Scientist: Which surface does this minibinder cover?

Colleague: A patch of helices, loops and strands on oligoribonuclease, mixing aromatic and charged side chains.

Scientist: Here is the target: MPVAKHPIVWMDLEMSGLDPEVERILEIAVIVTDSDLEIIAEGPELVVHQPDELLAAMDGWNTDHHGASGLTERVRASTISEADAEEQVLAFVREHCEARTAPLAGNSIWQDRRFLGRYMPRLEGYLHYRIVDVSTVKELAYRWRPEVMEHVPRKRELHRALEDIKESIEELRYYRSALFGRP

And the starting binder: IDLERLSRTGQSIYYYLLKYSYRPLEDDFIYQLADLVDSGASFEEVIAFLEENGQDDPQIHESFRAYYSR

Predicted starting complex, target first:
């Protein structure tokens, strides 16, 4: 498989909560793009099994949202462990990226990386240490070019991890044009 | 932001807004929103607070509706 030159690995994780010391990964999706944000390959979207006691211990916000989306039931029904998911995502990333070359990208992706570091350390360690956090660009836009935020593409009402990744890519493409002057 | 000042629910709301909001997220706004929710404010009170602080995205409002509809 040809390795992308300067690839970017995009991920979105759904978690049982915010604190990686006690919360766990529920869903992971991955996409590889090139430097121009063109999708090279769409990777797996995997629902990770977690025990009923973890799911019952989620706070009210996560309980309601993951329940309403159907994710909680899919987690309960899944046969894929965190380690199984790590292996599948890592295999996909290795097909497109050399070790330690691709930064991790997404919205607030620093938080996802905390979970990867704890529960998927082989995958986390394969990525470059830098991140491309779209939320950082958004933060700067608020401060320096607030008028740009009037026209940011609105997210669709679907909240699936793979679709969330595509929306993050679209958001960064918007910023590339509006903030960096590069179509 | 000081996450230790937030309840578990407040932290989850904060993380949700970090991912999906297109408006500035000032620390005081987050603390006040979390306190408002933790204090048992109604859905209408929370939506009014969001609008007063520029959070007018219907999808954000709908996420709070889901929380209050359980």
């Amino acid at each position: 498989m040809p390795v992308a030159k300067h690839p970017i690995v995009w991920m979105d994780l759904e978690m049982s909560g915010l604190d990686p010391e006690v919360e766990r990964i529920l869903e992971i999706a991955v996409i590889v793009t090139d430097s121009d944000l063109e999708i090279i390959a769409e990777g797996p979207e995997l629902v990770v099994h977690q025990p009923d006691e973890l799911l019952a211990a989620m706070d009210g916000w996560n309980t309601d949202h993951h329940g309403a989306s159907g994710l909680t039931e899919r987690v309960r029904a899944s046969t894929i462990s965190e380690a199984d998911a790590e292996e599948q995502v890592l295999a996909f990333v290795r097909e497109h990226c050399e070790a330690r070359t691709a930064p991790l990208a997404g919205n607030s992706i620093w938080q996802d990386r905390r979970f990867l570091g704890r529960y998927m350390p082989r995958l986390e360690g394969y990525l470059h240490y830098r991140i491309v956090d779209v939320s950082t660009v958004k933060e700067l836009a608020y401060r320096w070019r607030p008028e740009v935020m009037e026209h940011v593409p609105r997210k669709r009402e679907l909240h699936r991890a793979l679709e969330d990744i595509k929306e993050s890519i679209e958001e960064l493409r918007y910023y590339r044009s509006a903030l960096f002057g590069r179509p | 932001i000081d996450l230790e000042r937030l309840s578990r629910t407040g932290q989850s709301i904060y993380y949700y807004l970090l991912k999906y909001s297109y408006r500035p997220l000032e620390d005081d706004f987050i603390y006040q929103l979390a306190d408002l929710v933790d204090s048992g404010a109604s859905f209408e009170e929370v939506i009014a607070f969001l609008e007063e602080n520029g959070q007018d995205d219907p999808q954000i409002h709908e996420s709070f509706r889901a929380y209050y509809s359980r």

Colleague: Every structure and effect on binding here is a computed estimate, not a measurement.

Scientist: The first trial is Ala66Ile, in the binder's fourth helix. What happens?

Colleague: It is expected to help, and becomes the working design. Alanine hardly reaches target Asp64 and His65, whereas isoleucine rests against both, and binder Ser63 also settles against His65. The larger side chain probably fills spare room.

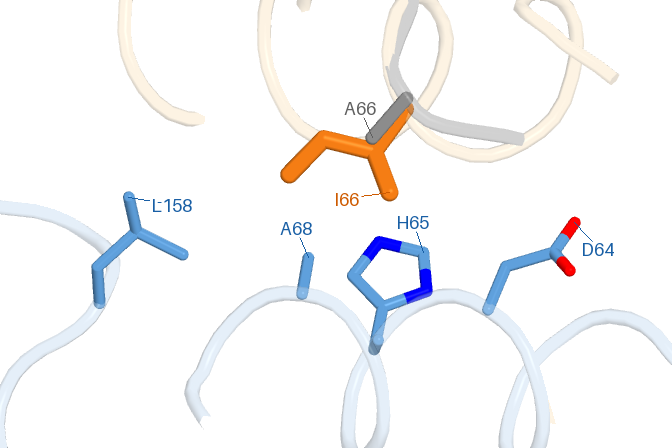
Ala66Ile near target Asp64 and His65, with the old side chain gray, the new one orange and target residues blue. Only one of the repeated predictions is pictured each time, with dashes for its possible hydrogen bonds; the text counts only contacts that most of the models share.

Scientist: And Gln59Arg, in the same helix?

Colleague: It scores level with the working design and is not kept. Glutamine lies against target Lys155. Arginine adds salt bridges to target Asp164 and Glu167, but brings positive charge near that lysine, which may cancel the gain.

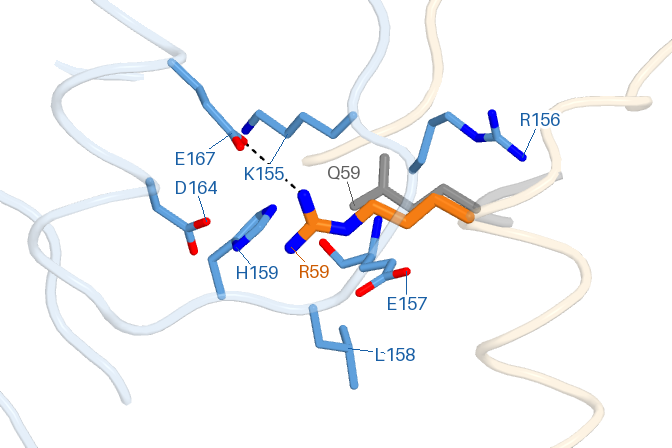
Gln59Arg with target Lys155, Glu157, Asp164 and Glu167.

Scientist: What about Tyr16Met, in the first helix?

Colleague: That is expected to hurt, so tyrosine stays. Both side chains touch target Trp61, but a flexible chain may fit it less well than a ring. Binder Tyr20 also loses its hydrogen bond to target Asp164.

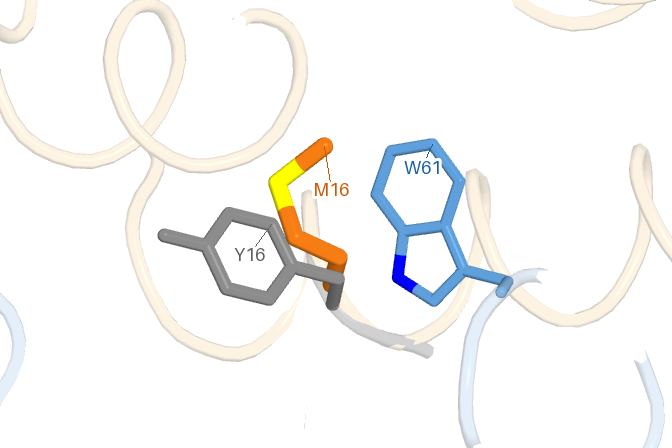
Tyr16Met beside target Trp61.

Scientist: Suppose Tyr16His comes with Gln59Ser.

Colleague: The pair scores above the working design and replaces it. Histidine keeps a ring against target Trp61, while serine only grazes target Lys155, where glutamine packed. Binder Lys19 loses its salt bridge to target Glu14. These contacts don't explain the gain, and neither mutation can be credited alone.

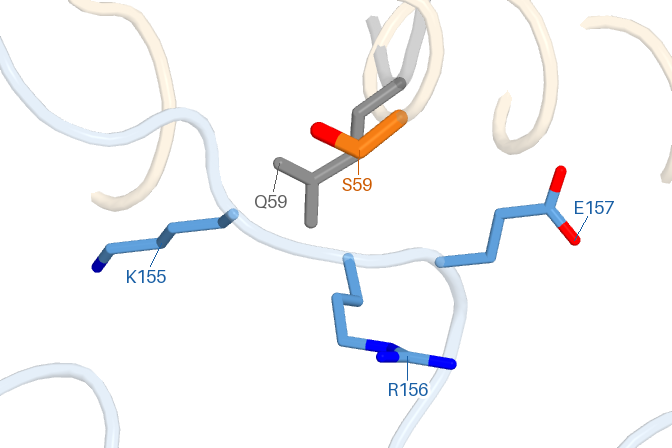
Gln59Ser near target Lys155, Arg156 and Glu157.

Scientist: How does Tyr22His fare, in the loop after the first helix?

Colleague: No real difference is expected, and it is set aside. Tyrosine touches several target residues, including Met149, Val152 and Arg154, and hydrogen-bonds to the Pro153 backbone. Histidine keeps only Val152, so the wider contacts seem dispensable.

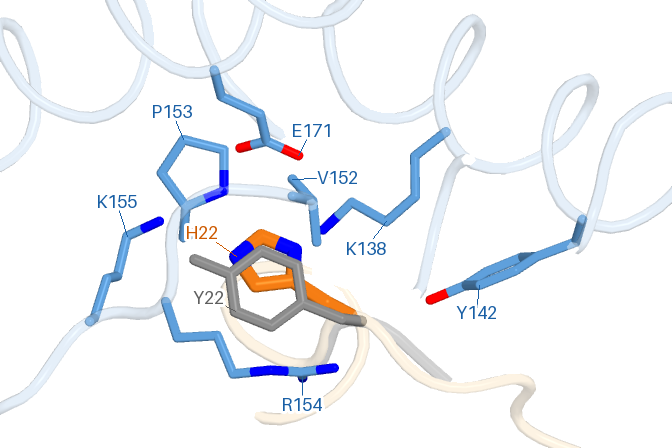
Tyr22His with target Val152, Pro153 and Arg154.

Scientist: And Tyr14Trp, back in the first helix?

Colleague: This mutation is expected to help and is carried forward. Tyrosine has no consistent contact, but tryptophan reaches target Leu18 and Trp110, although binder Tyr15 lets go of Trp110. The broader ring plausibly covers that hydrophobic patch better.

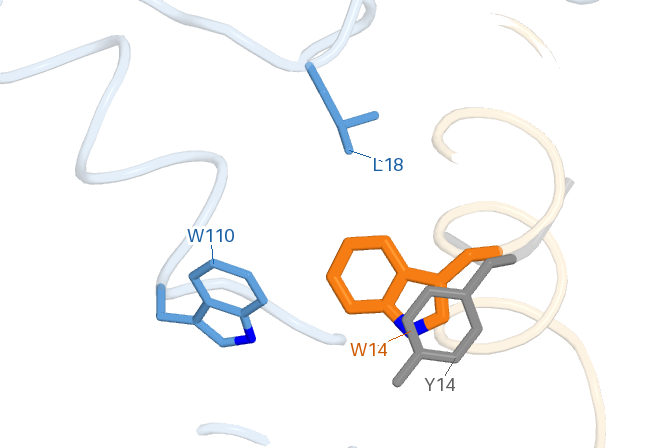
Tyr14Trp beside target Leu18 and Trp110.

Scientist: What does Ser63Arg do in the fourth helix?

Colleague: It scores below the working design and is dropped. Arginine keeps serine's contact with target Trp61 and its backbone hydrogen bond to target His65. Elsewhere, binder Glu62 comes near the like-charged target Glu157, and binder Arg23 loses a salt bridge to target Glu150. The bulk may be nudging the interface.

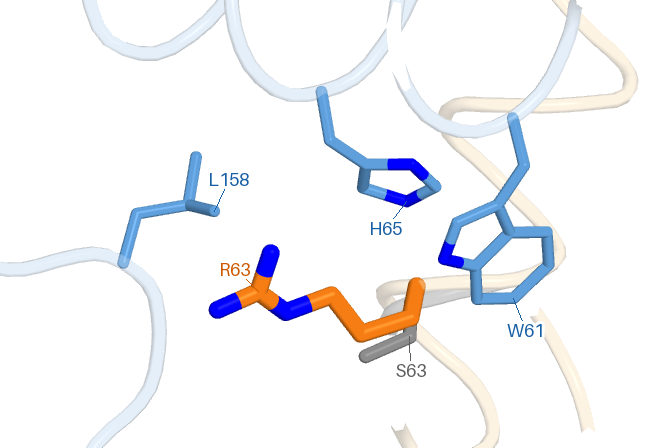
Ser63Arg with target Trp61 and His65.

Scientist: Then Arg8His, in the first helix?

Colleague: We expect it to hurt, so arginine remains. Arginine forms a salt bridge with target Glu23, hydrogen-bonds to the target's Ala57 backbone and lies along its Asp59. Histidine, shorter and mostly neutral, merely brushes Asp59. This acidic spot seems to suit a long, positive side chain.

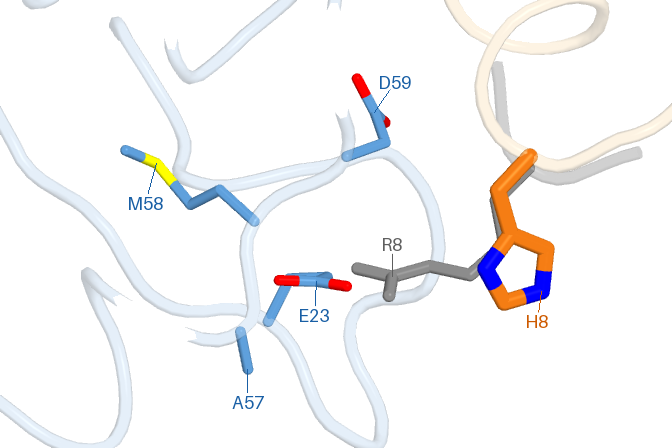
Arg8His near target Glu23, Ala57 and Asp59.

Scientist: What about its neighbor, Thr9Asp?

Colleague: It scores above the working design and is adopted. Threonine scarcely meets the target, while aspartate sits against target Gly60 and hydrogen-bonds to its backbone. That bond apparently outweighs the like charge of nearby target Asp59.

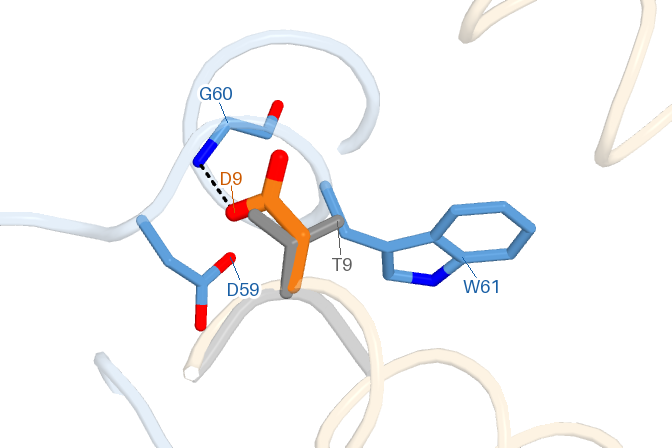
Thr9Asp with target Asp59, Gly60 and Trp61.

Scientist: How do Ile66His and Tyr67Phe do together, in the fourth helix?

Colleague: They score far below the working design and are discarded. Isoleucine rests on target Asp64 and His65, and tyrosine on target Gly60 and Trp61. The variant has no reliably predicted placement, so we can't read its contacts or tell which mutation is responsible.

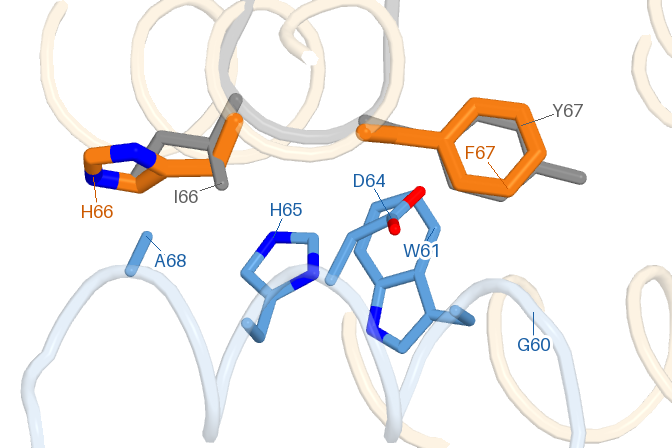
Ile66His and Tyr67Phe with target Gly60, Trp61, Asp64 and His65.

Scientist: And Ile13Trp, in the first helix?

Colleague: It is expected to hurt badly, and isoleucine stays. Isoleucine packs against target Trp61, among several other binder side chains. With tryptophan, the binder's position becomes uncertain, perhaps because so large a ring has no room there.

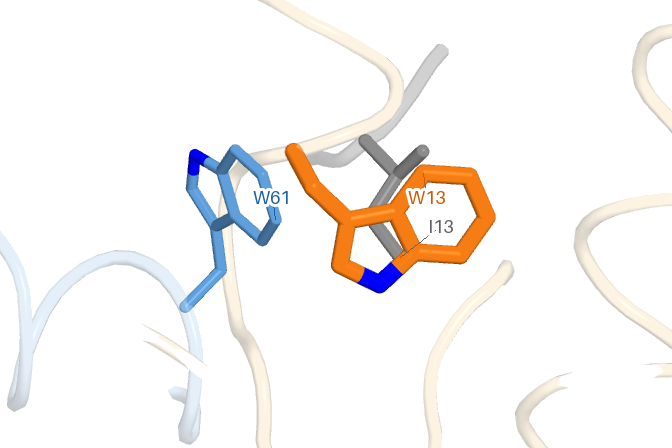
Ile13Trp beside target Trp61, with the variant laid onto the earlier design's pose.

Scientist: What of Tyr20Phe in the first helix, plus Glu62Asp in the fourth?

Colleague: Together they score about even with the working design, which stands. Phenylalanine still touches target Lys155 but loses target His159 and, lacking a hydroxyl, the hydrogen bond to target Asp164. Aspartate, like glutamate, lies against target Glu157, with their negative charges now close. Either these changes matter little or something offsets them, perhaps binder Lys19's new contact with target Asn107.

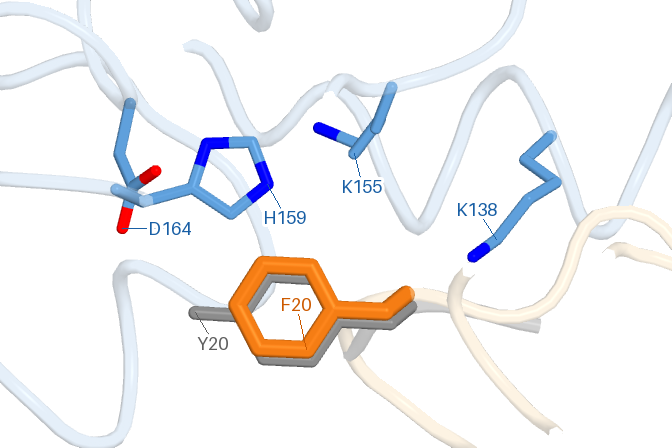
Tyr20Phe with target Lys155, His159 and Asp164.

Scientist: What if Tyr22His is paired with Ser59Gln?

Colleague: That combination is expected to help and becomes the working design. Histidine gives up some of tyrosine's packing but hydrogen-bonds to target Arg154, which also gains a salt bridge from binder Asp56. Where serine touched only target Glu157, the restored glutamine also reaches target Lys155 and Leu158, with a backbone-to-backbone hydrogen bond to Lys155. Tyr22His alone was neutral, so the gain probably comes from glutamine or the pairing.

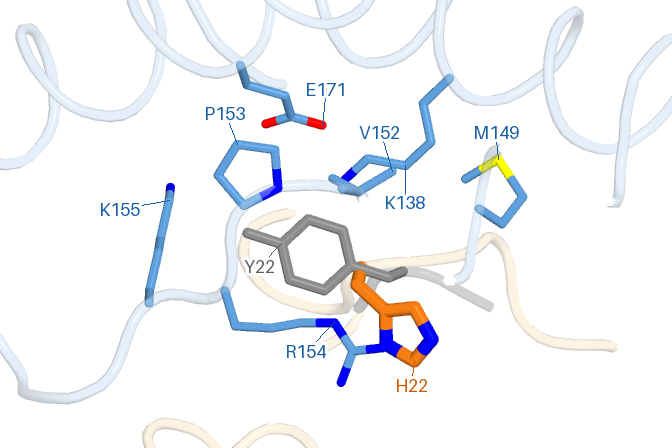
Tyr22His with target Val152, Arg154 and Lys155.

Scientist: And Gln11Met, in the first helix, with Gln59Asp?

Colleague: This pair scores below the working design and is not retained. At binder position 11, both side chains just skim target Leu18. Aspartate gains a salt bridge to target Arg154 but loses glutamine's hold on target Lys155 and Leu158, and binder Pro24 leaves target Lys138 and Glu139. The lost packing may be the cost, though neither mutation is isolated.

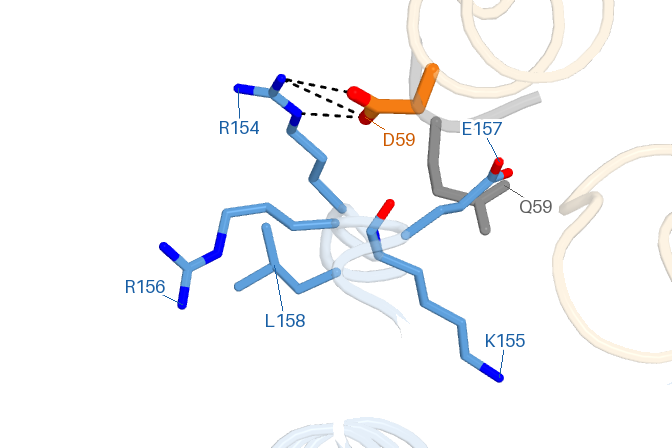
Gln59Asp with target Arg154, Lys155, Glu157 and Leu158.

Scientist: How about Pro24His in the loop, with Ser63Ile?

Colleague: They are expected to hurt severely and are left out. Proline nestles against target Lys138, Glu139 and Tyr142, and serine against target Trp61 and His65. The variant yields no trustworthy arrangement on the target. A loosened loop or crowding at binder position 63 could each be responsible.

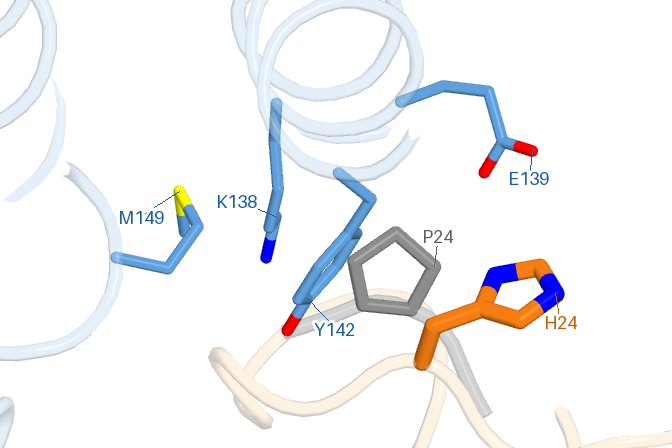
Pro24His near target Lys138, Glu139 and Tyr142.

Scientist: Which design comes out best overall?

Colleague: The one carrying Thr9Asp, Tyr14Trp, Tyr16His, Tyr22His and Ala66Ile, with Gln59 restored. It scores far above the start, with a confidently predicted interface: IDLERLSRDGQSIWYHLLKYSHRPLEDDFIYQLADLVDSGASFEEVIAFLEENGQDDPQIHESFRIYYSR

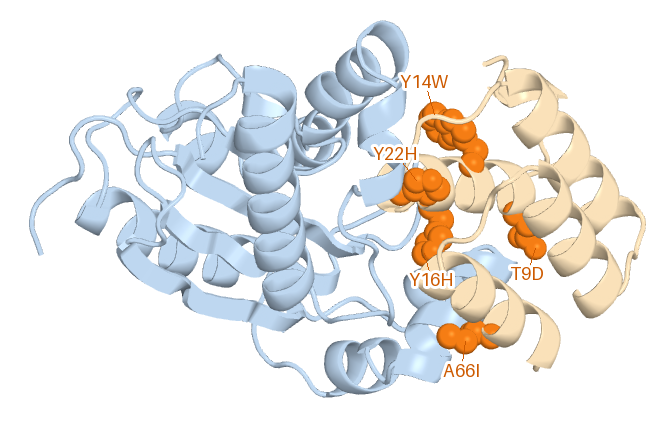
The final complex, with the target pale blue, the binder pale orange and side chains that differ from the start as orange spheres.

Scientist: So what does this target want from a binder?

Colleague: The predictions favor a close fit around target Trp61, made by binder Ser12, Ile13, Ser63, Phe64, Tyr67 and a ring at position 16. Nearby, they favor a long positive side chain at binder position 8 for target Glu23, aspartate at 9 for the target's Gly60 backbone, a large aromatic at 14 by target Leu18, and isoleucine at 66 against target Asp64 and His65. Binder His22 and Gln59 together suit the target's loop from Val152 to Leu158, while binder Pro24 rests by target Tyr142.

The predictions argue against bulk at binder positions 13 and 63, methionine at 16 and histidine at 8. They also give little reason to chase salt bridges from position 59, since neither charged replacement there comes with a gain.